# Shaping a nanobody against a RelE/ParE family toxin

The target is a type II toxin-antitoxin system RelE/ParE family toxin from Gammaproteobacteria.

Target sequence: MKPLAWRQAARRDVADAAVCYVDNADLRTGERFLDAVETALSYLGRHPAAGSPRYSVPLQIDGLRYWPLKGFPYLIFYVERDAHLDVWRVLHAQRDIPAWMG

Starting nanobody, numbered sequentially along the chain: QVQLQESGGGLVQPGGSLRLSCAASGRTDGIFYMSWFRQAPGKEREFVAVAFRRSSLRFYADSVQGRFTVSRDDAKNTVYLQMNSLKPEDTAVYYCAILRGTSSGRLITYWGQGTQVTVSA

The two are predicted to dock like this:
């Protein structure tokens, strides 16, 4: 299972989304969001090729894949590296993905 | 309604280590995360590390990744920051912060008073 390397934007994405769920729903929903992120990344650590490469060519980012979170409208964007998973962003699925990936 | 008490700051030589503690007391039900921030003279307060209550996720600023470790003792409502391989650039007042939420959705951020960490020869 490959360890994770978090980009600062991805850390901020997760923290902001979790706080938003606590604020707009309740504490338990925020905790469930974090659990979903953890579960998804554990799975991707064992199966790094599982995510969709759909955005790799349009965004010109070699190896970029995404994985939808179960139960939440968020996508994890990541790149497999030799020794780790490089977690790039965790974005709401309705966002303009090209604009937010830059 | 929540009081935070930081401790463990001090003067240390480059390459040394310190362990900061922050104990929360009062209304501690509903803590969502406990975190550390720091502020160097003339600079904005910056994020250092965060630990979530019901998750093994831990996040660190890039500048401290691999050198600092955040941990929690939930029985004591205490968060720790183990700081290794300290550099002069780590000199700052370190603040503990917690985010407390209720099942009805109100969020409250509580800050400690800060503890000084000085890294110099």
């Amino acid at each position: 299972m490959k360890p994770l390397a978090w980009r600062q934007a991805a850390r901020r994405d997760v923290a902001d989304a979790a706080v938003c769920y606590v604020d707009n729903a309740d504490l338990r929903t925020g905790e469930r969001f974090l659990d979903a992120v953890e579960t998804a990344l554990s799975y991707l650590g064992r199966h790094p090729a599982a995510g969709s490469p759909r955005y790799s060519v349009p965004l010109q980012i070699d190896g970029l894949r995404y994985w939808p979170l179960k139960g939440f409208p968020y996508l994890i964007f990541y790149v497999e590296r030799d020794a780790h998973l490089d977690v790039w962003r965790v974005l709401h699925a309705q966002r303009d993905i090209p604009a937010w990936m830059g | 309604q929540v009081q935070l008490q930081e401790s463990g700051g001090g003067l240390v030589q480059p390459g040394g280590s310190l362990r900061l503690s922050c104990a929360a007391s009062g209304r501690t039900d509903g803590i969502f995360y406990m975190s550390w921030f720091r502020q160097a003279p003339g600079k904005e307060r910056e994020f250092v590390a965060v630990a979530f209550r019901r998750s093994s996720l831990r996040f660190y600023a890039d500048s401290v990744q691999g050198r600092f470790t955040v941990s929690r003792d939930d029985a004591k409502n205490t968060v720790y920051l183990q700081m290794n391989s300290l550099k002069p650039e780590d000199t700052a007042v370190y603040y503990c912060a917690i985010l407390r939420g209720t099942s009805s959705g109100r969020l409250i951020t509580y800050w400690g008073q800060g503890t000084q960490v000085t890294v110099s020869a």

Every structure and binding outcome here is a computed prediction, not a measurement.

## CDR2 and CDR3 along the target's helices

The binder's Phe52, in CDR2, rests against target Leu34. Is changing phenylalanine 52 to lysine favourable for binding? It is predicted to be strongly unfavourable. No reliable pose emerges, probably because a charged side chain suits this nonpolar spot poorly. The starting design remains the parent, the best so far and the basis for the next candidate.

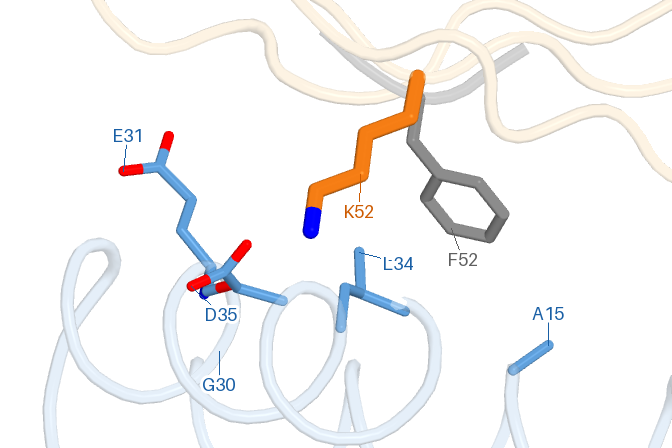
Phenylalanine 52 to lysine, overlaid on the parent's pose, with the old side chain gray, the new one orange and target residues, including Ala15 and Leu34, blue. Throughout, dashed lines are the polar contacts of just the one model drawn; a bond that most other predictions lack is treated as absent in the text.

In CDR3, Leu107 touches target Val22 and Asp23. Does leucine 107 to proline make a tighter or a looser binder? Tighter, by prediction, so this candidate becomes the parent. Proline keeps both contacts, and binder Arg106 gains a salt bridge to target Asp23. The rigid ring may help orient that neighbour.

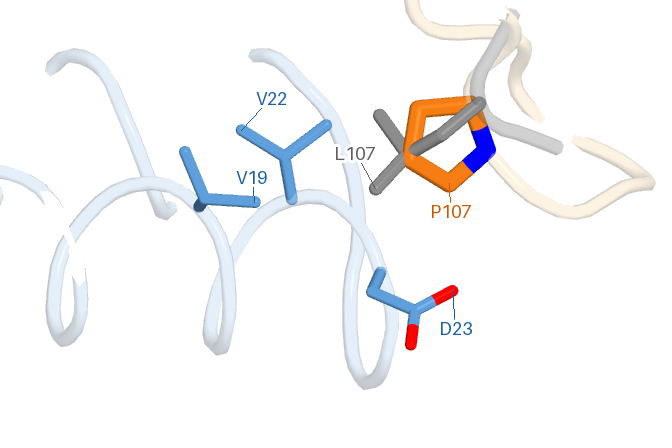
Leucine 107 to proline, beside target Val19, Val22 and Asp23.

Now take that salt bridge to target Asp23. Could changing the binder's arginine 106 to lysine give a firmer hold? No, the modelled hold stays similar, and the parent keeps arginine. Lysine lies against Asp23 and forms the bridge too, suggesting that either positive side chain serves.

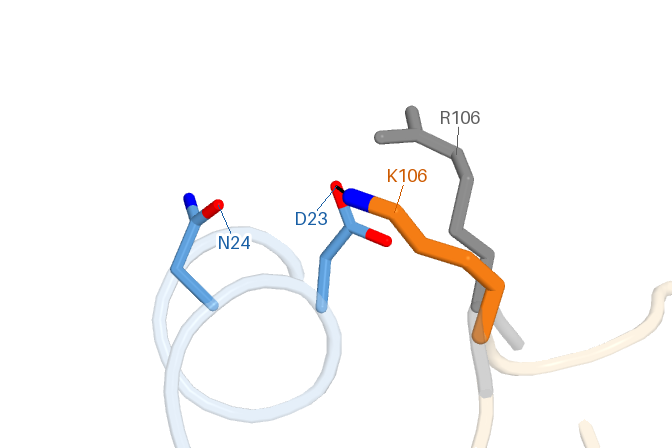
Arginine 106 to lysine, near target Asp23 and Asn24.

The binder's Gly101, also in CDR3, only grazes target Val22. Does binding drop with glycine 101 to leucine? Yes, predicted binding drops steeply, and glycine stays. There is no dependable pose to inspect, but a bulky, branched side chain may fit badly here.

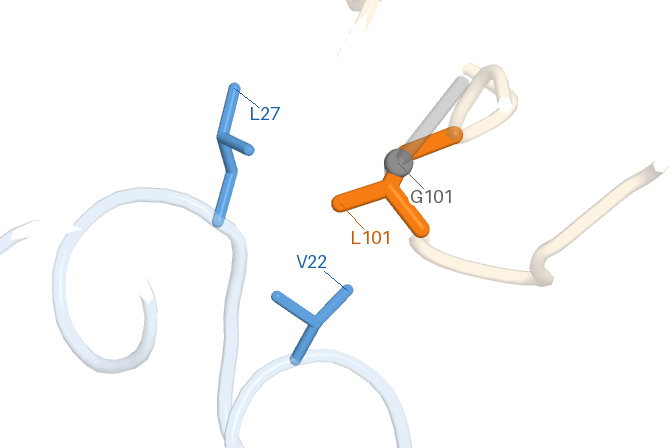
Glycine 101 to leucine, with target Val22 and Leu27.

From the same faint contact with target Val22, does glycine 101 to arginine help or harm? It helps predicted binding, and the substitution is carried forward. Arg101 leans on Val22 and hydrogen-bonds to the backbone of target Val22, Asp23 and Ala25, although binder Asp62 loses its salt bridge to target Arg11. The end of a helix exposes carbonyl oxygens, which probably suit arginine's long reach and multiple hydrogen-bond donors.

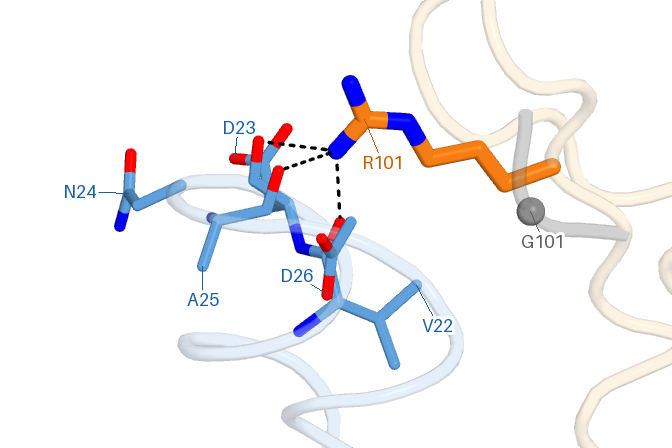
Glycine 101 to arginine, alongside the target stretch from Val22 to Asp26.

## Around target Glu31, Leu34 and Val22

Back in CDR2, Arg54 lies against target Glu31. Is arginine 54 to serine a favourable substitution? No, it is computed to be very unfavourable and is set aside. The candidate has no trustworthy pose, so we cannot tell whether the lost contact or some effect of serine on the loop is responsible.

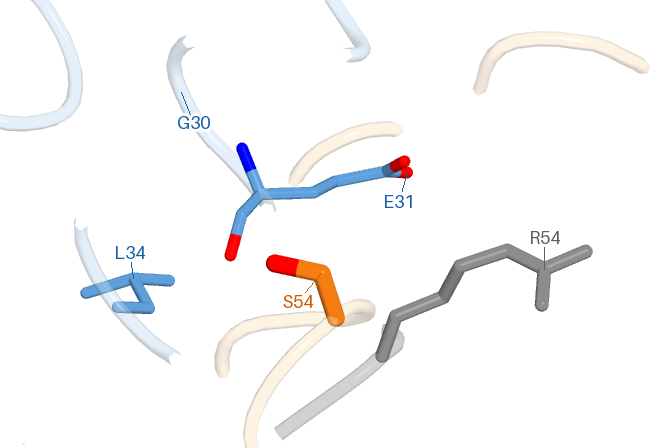
Arginine 54 to serine, placed on the parent's pose near target Glu31 and Leu34.

Phe32, in CDR1, nestles among target Ala18, Val22, Leu27, Gly30, Glu31 and Leu34. Is the binder tighter or looser after phenylalanine 32 to tyrosine? Far looser, the prediction says, and phenylalanine stays. No convincing complex forms in the model. Tyrosine adds only a hydroxyl, so this largely nonpolar pocket may lack either room or a partner for it.

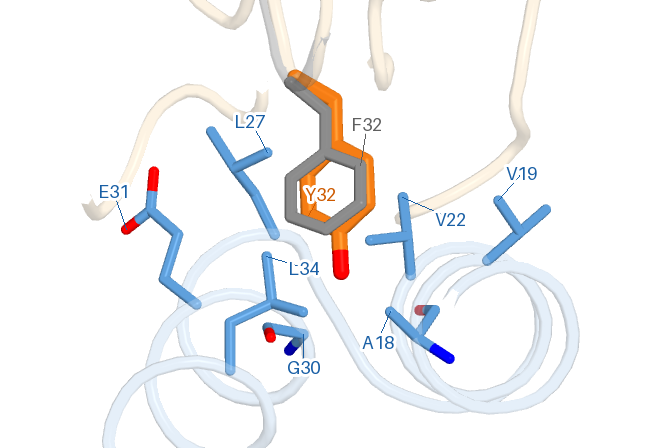
Phenylalanine 32 to tyrosine, overlaid on the parent's pose among target Ala18, Val22, Leu27 and Leu34.

CDR2's Leu57 meets target Leu34 and Glu38. Could leucine 57 to isoleucine tighten the hold? No, a looser hold is expected, and the parent stands. Isoleucine keeps both contacts and adds target Val37, but binder Tyr33 parts from target Val19. Branching nearer the backbone may nudge the binder out of position, so an extra contact need not be a gain.

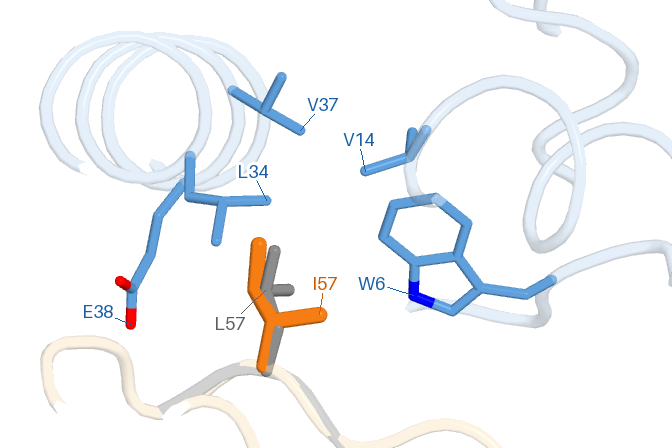
Leucine 57 to isoleucine, with target Leu34, Val37 and Glu38.

The parent's Arg101 touches target Val22 and bonds to the backbone of Val22, Asp23 and Ala25. Does binding fall with arginine 101 to asparagine? Yes, it falls sharply in the prediction, so arginine is kept. Asparagine retains only the Val22 contact, and binder Tyr33 again loses target Val19. Though it can donate hydrogen bonds, asparagine is probably too short to reach those backbone oxygens.

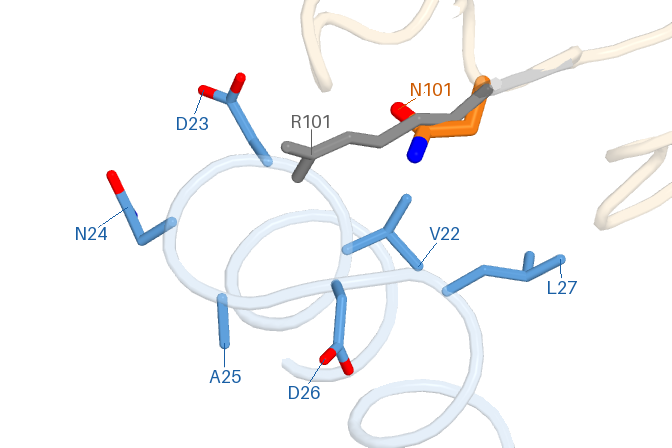
Arginine 101 to asparagine, beside the target stretch from Val22 to Leu27.

Ser55, in CDR2, sits against target Leu34 and hydrogen-bonds to target Glu38. Does serine 55 to lysine help or harm? It greatly harms predicted binding and is discarded. A positive charge near glutamate sounds attractive, yet no reliable pose results. The site may be too cramped for so long a side chain.

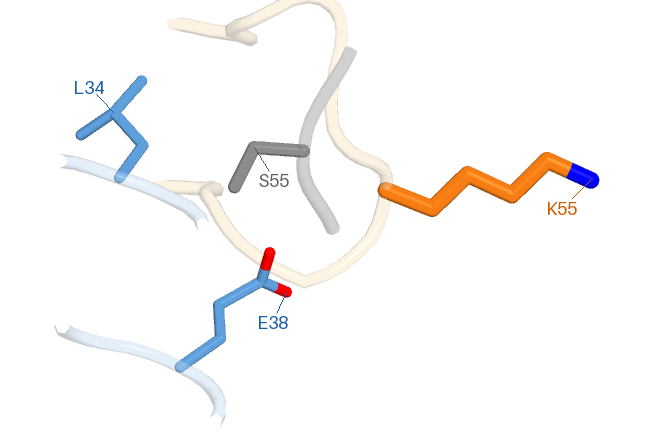
Serine 55 to lysine, laid onto the parent's pose by target Leu34 and Glu38.

## The aromatic contacts of CDR1 and CDR2

Return to the binder's Phe32, in its pocket between target Ala18, Val22, Leu27 and Leu34. Is phenylalanine 32 to valine favourable or unfavourable? Strongly unfavourable, as modelled, and the parent is unchanged. The binder cannot be placed with confidence. Valine is nonpolar but presumably too small to span the pocket.

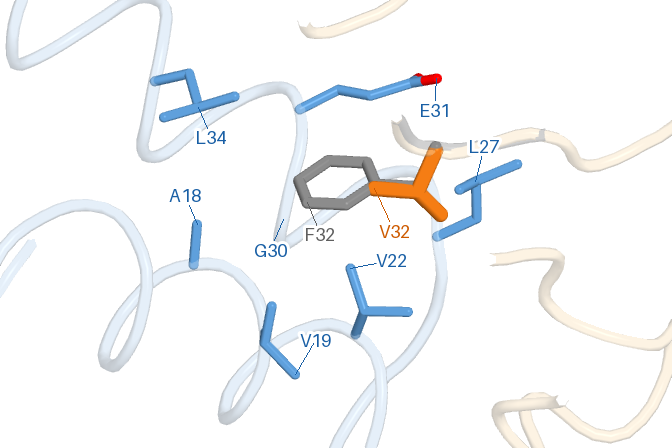
Phenylalanine 32 to valine, superimposed on the parent's pose amid target Ala18, Val22, Leu27 and Leu34.

In that same pocket, does phenylalanine 32 to isoleucine give a tighter or a looser binder than the parent? A much looser one is predicted, so the ring stays. Again the pose is uncertain. Taken together, tyrosine, valine and isoleucine suggest that the pocket needs phenylalanine's flat shape and size as well as its nonpolar character.

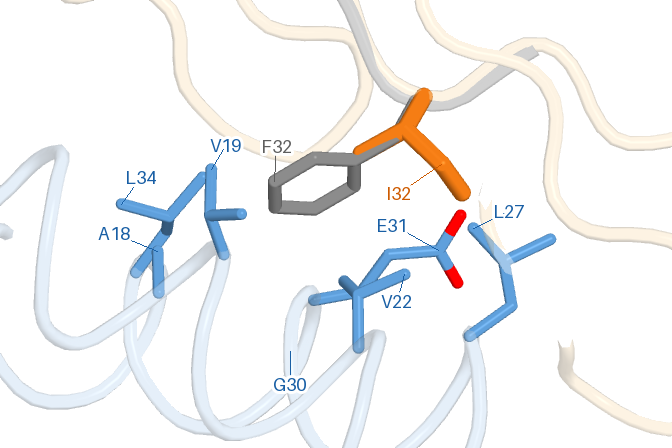
Phenylalanine 32 to isoleucine, set on the parent's pose with target Ala18, Val22, Leu27 and Leu34.

Another binder ring, Phe59 in CDR2, presses on target Trp6, Arg11 and Val14. Could phenylalanine 59 to leucine strengthen the hold? No, the computed hold is far weaker, and the candidate is dropped. It yields no dependable pose. Leucine probably cannot replace the broad face that a ring offers to tryptophan and arginine.

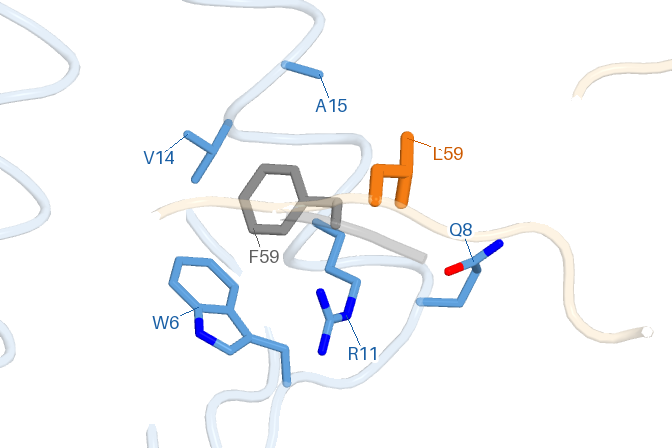
Phenylalanine 59 to leucine, near target Trp6, Arg11 and Val14.

What if the side chain meeting those three target residues goes altogether: does binding drop with phenylalanine 59 to glycine? Yes, a large drop is predicted, and Phe59 remains. No credible pose appears. Glycine likely leaves the patch uncovered and may also loosen the binder's backbone.

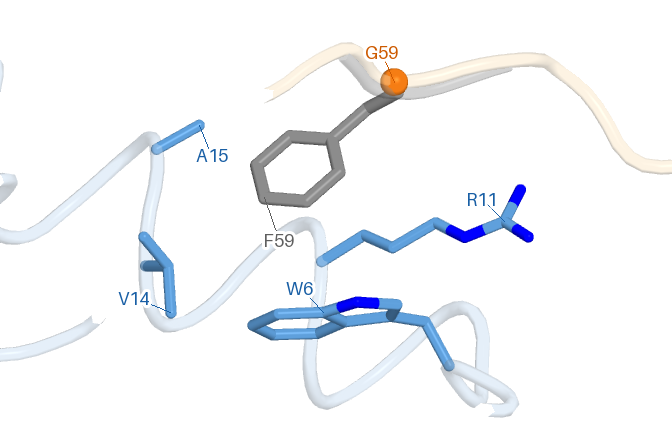
Phenylalanine 59 to glycine, overlaid on the parent's pose beside target Trp6, Arg11 and Val14.

## The target's acidic residues and Val19

In the present parent, Pro107 touches only target Asp23. Does proline 107 to leucine, restoring the original residue, help or harm? It helps, by prediction, and this candidate becomes the parent. Leucine keeps the Asp23 contact, while binder Asp62 regains its salt bridge to target Arg11. Proline was favoured before Arg101 arrived, so the preference may depend on the rest of the loop, though the local contacts do not explain the reversal.

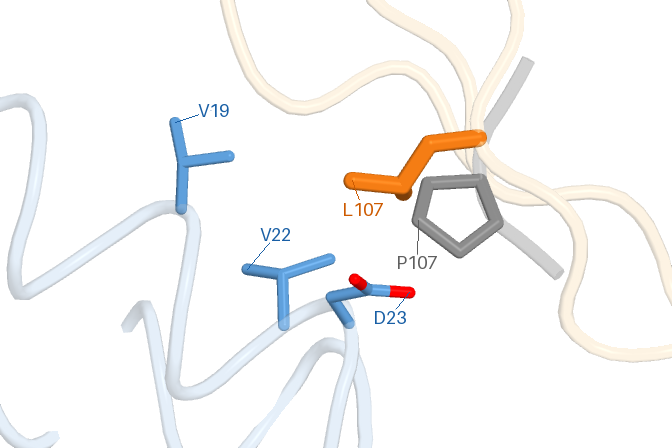
Proline 107 to leucine, with target Val19, Val22 and Asp23.

The binder's Ser55 still touches target Leu34 and hydrogen-bonds to Glu38. Is serine 55 to isoleucine favourable? It is unfavourable in the model, and serine is retained. Isoleucine reaches Leu34 but loses the hydrogen bond, and binder Ser56 loses its backbone bond to Glu38 as well. Together with the lysine result, this suggests a need for a small hydroxyl-bearing residue.

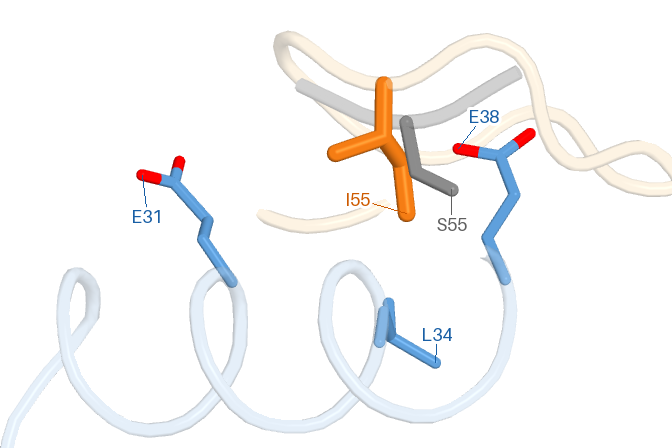
Serine 55 to isoleucine, beside target Glu31, Leu34 and Glu38.

Consider binder Arg54 again, resting on target Glu31. Does arginine 54 to glycine bind more tightly or more loosely? Neither: predicted affinity roughly matches the parent, which is kept. Glycine scarcely reaches Glu31, but binder Arg53 now lies against that glutamate and forms a salt bridge. Meanwhile, binder Phe32 loses touch with Glu31, and binder Gln65 loses its hydrogen bond to target Arg11. Glycine's flexibility may let Arg53 compensate in a way that serine does not allow, although the two candidates have different parents.

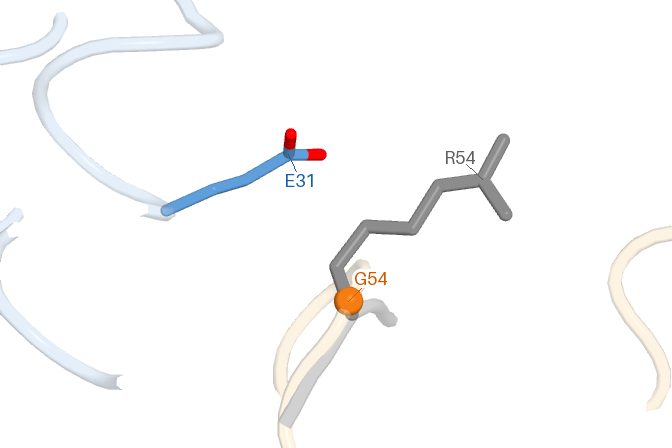
Arginine 54 to glycine, next to target Glu31.

The binder's restored Leu107 contacts target Asp23. Could leucine 107 to isoleucine give a tighter hold? No, the expected hold is about the same, and leucine stays. Isoleucine touches target Val22 as well as Asp23, but this position seems to accept several nonpolar shapes.

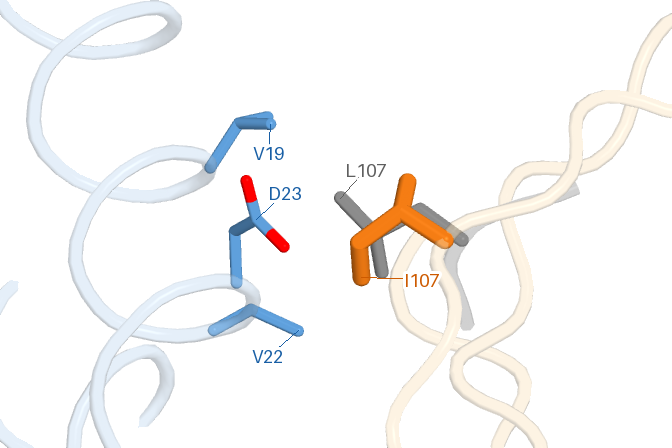
Leucine 107 to isoleucine, near target Val19, Val22 and Asp23.

In CDR1, Tyr33 leans on target Val19. Does binding drop with tyrosine 33 to serine? No, it is predicted to hold steady, and the parent is retained. Serine makes no consistent target contact, so the ring appears dispensable. Losing that same contact therefore probably does not, on its own, explain the earlier results for binder Ile57 and Asn101.

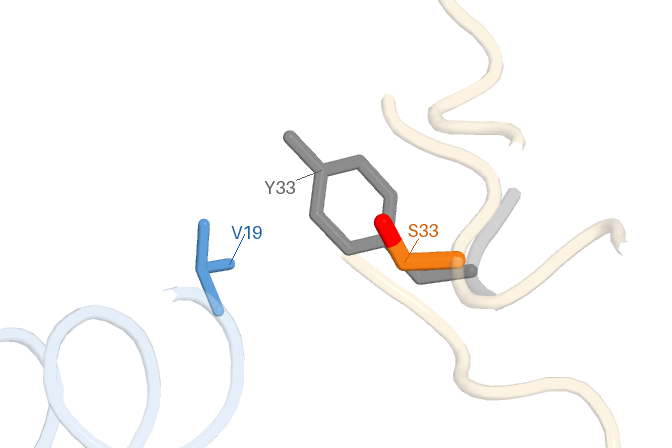
Tyrosine 33 to serine, beside target Val19.

## The whole interface

The best design overall is the parent obtained by restoring Leu107. It differs from the start only by glycine 101 to arginine, yet it is predicted to bind far better, with a confidently modelled interface.

Its sequence: QVQLQESGGGLVQPGGSLRLSCAASGRTDGIFYMSWFRQAPGKEREFVAVAFRRSSLRFYADSVQGRFTVSRDDAKNTVYLQMNSLKPEDTAVYYCAILRRTSSGRLITYWGQGTQVTVSA

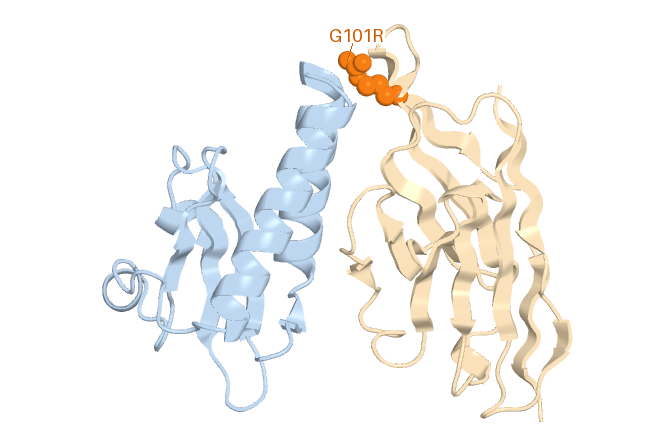
The final complex, with the target pale blue, the binder pale orange and the side chain from glycine 101 to arginine as orange spheres.

So what does this target want from a binder? The predictions favour three phenylalanines: binder Phe32 in the pocket lined by target Ala18, Val22, Leu27 and Leu34, Phe52 against target Ala15 and Leu34, and Phe59 against target Trp6, Arg11 and Val14. Every replacement tried at these positions is heavily disfavoured.

Around those rings, they favour a long hydrogen-bond donor at binder position 101, where arginine reaches the target backbone at Val22 and Ala25. They also prefer a small serine at binder position 55, bonded to target Glu38, and leucine over isoleucine at 57.

The binder has more latitude elsewhere. Position 33 accepts serine, 106 accepts either arginine or lysine, and 107 takes several nonpolar residues, with a preference that depends on context. Position 54 tolerates glycine but fares badly with serine.

What the predictions advise against is putting a charge at binder position 52, adding a hydroxyl to the ring at 32, trading the rings at 32 or 59 for smaller side chains, adding bulk at 55, or using leucine or asparagine at 101.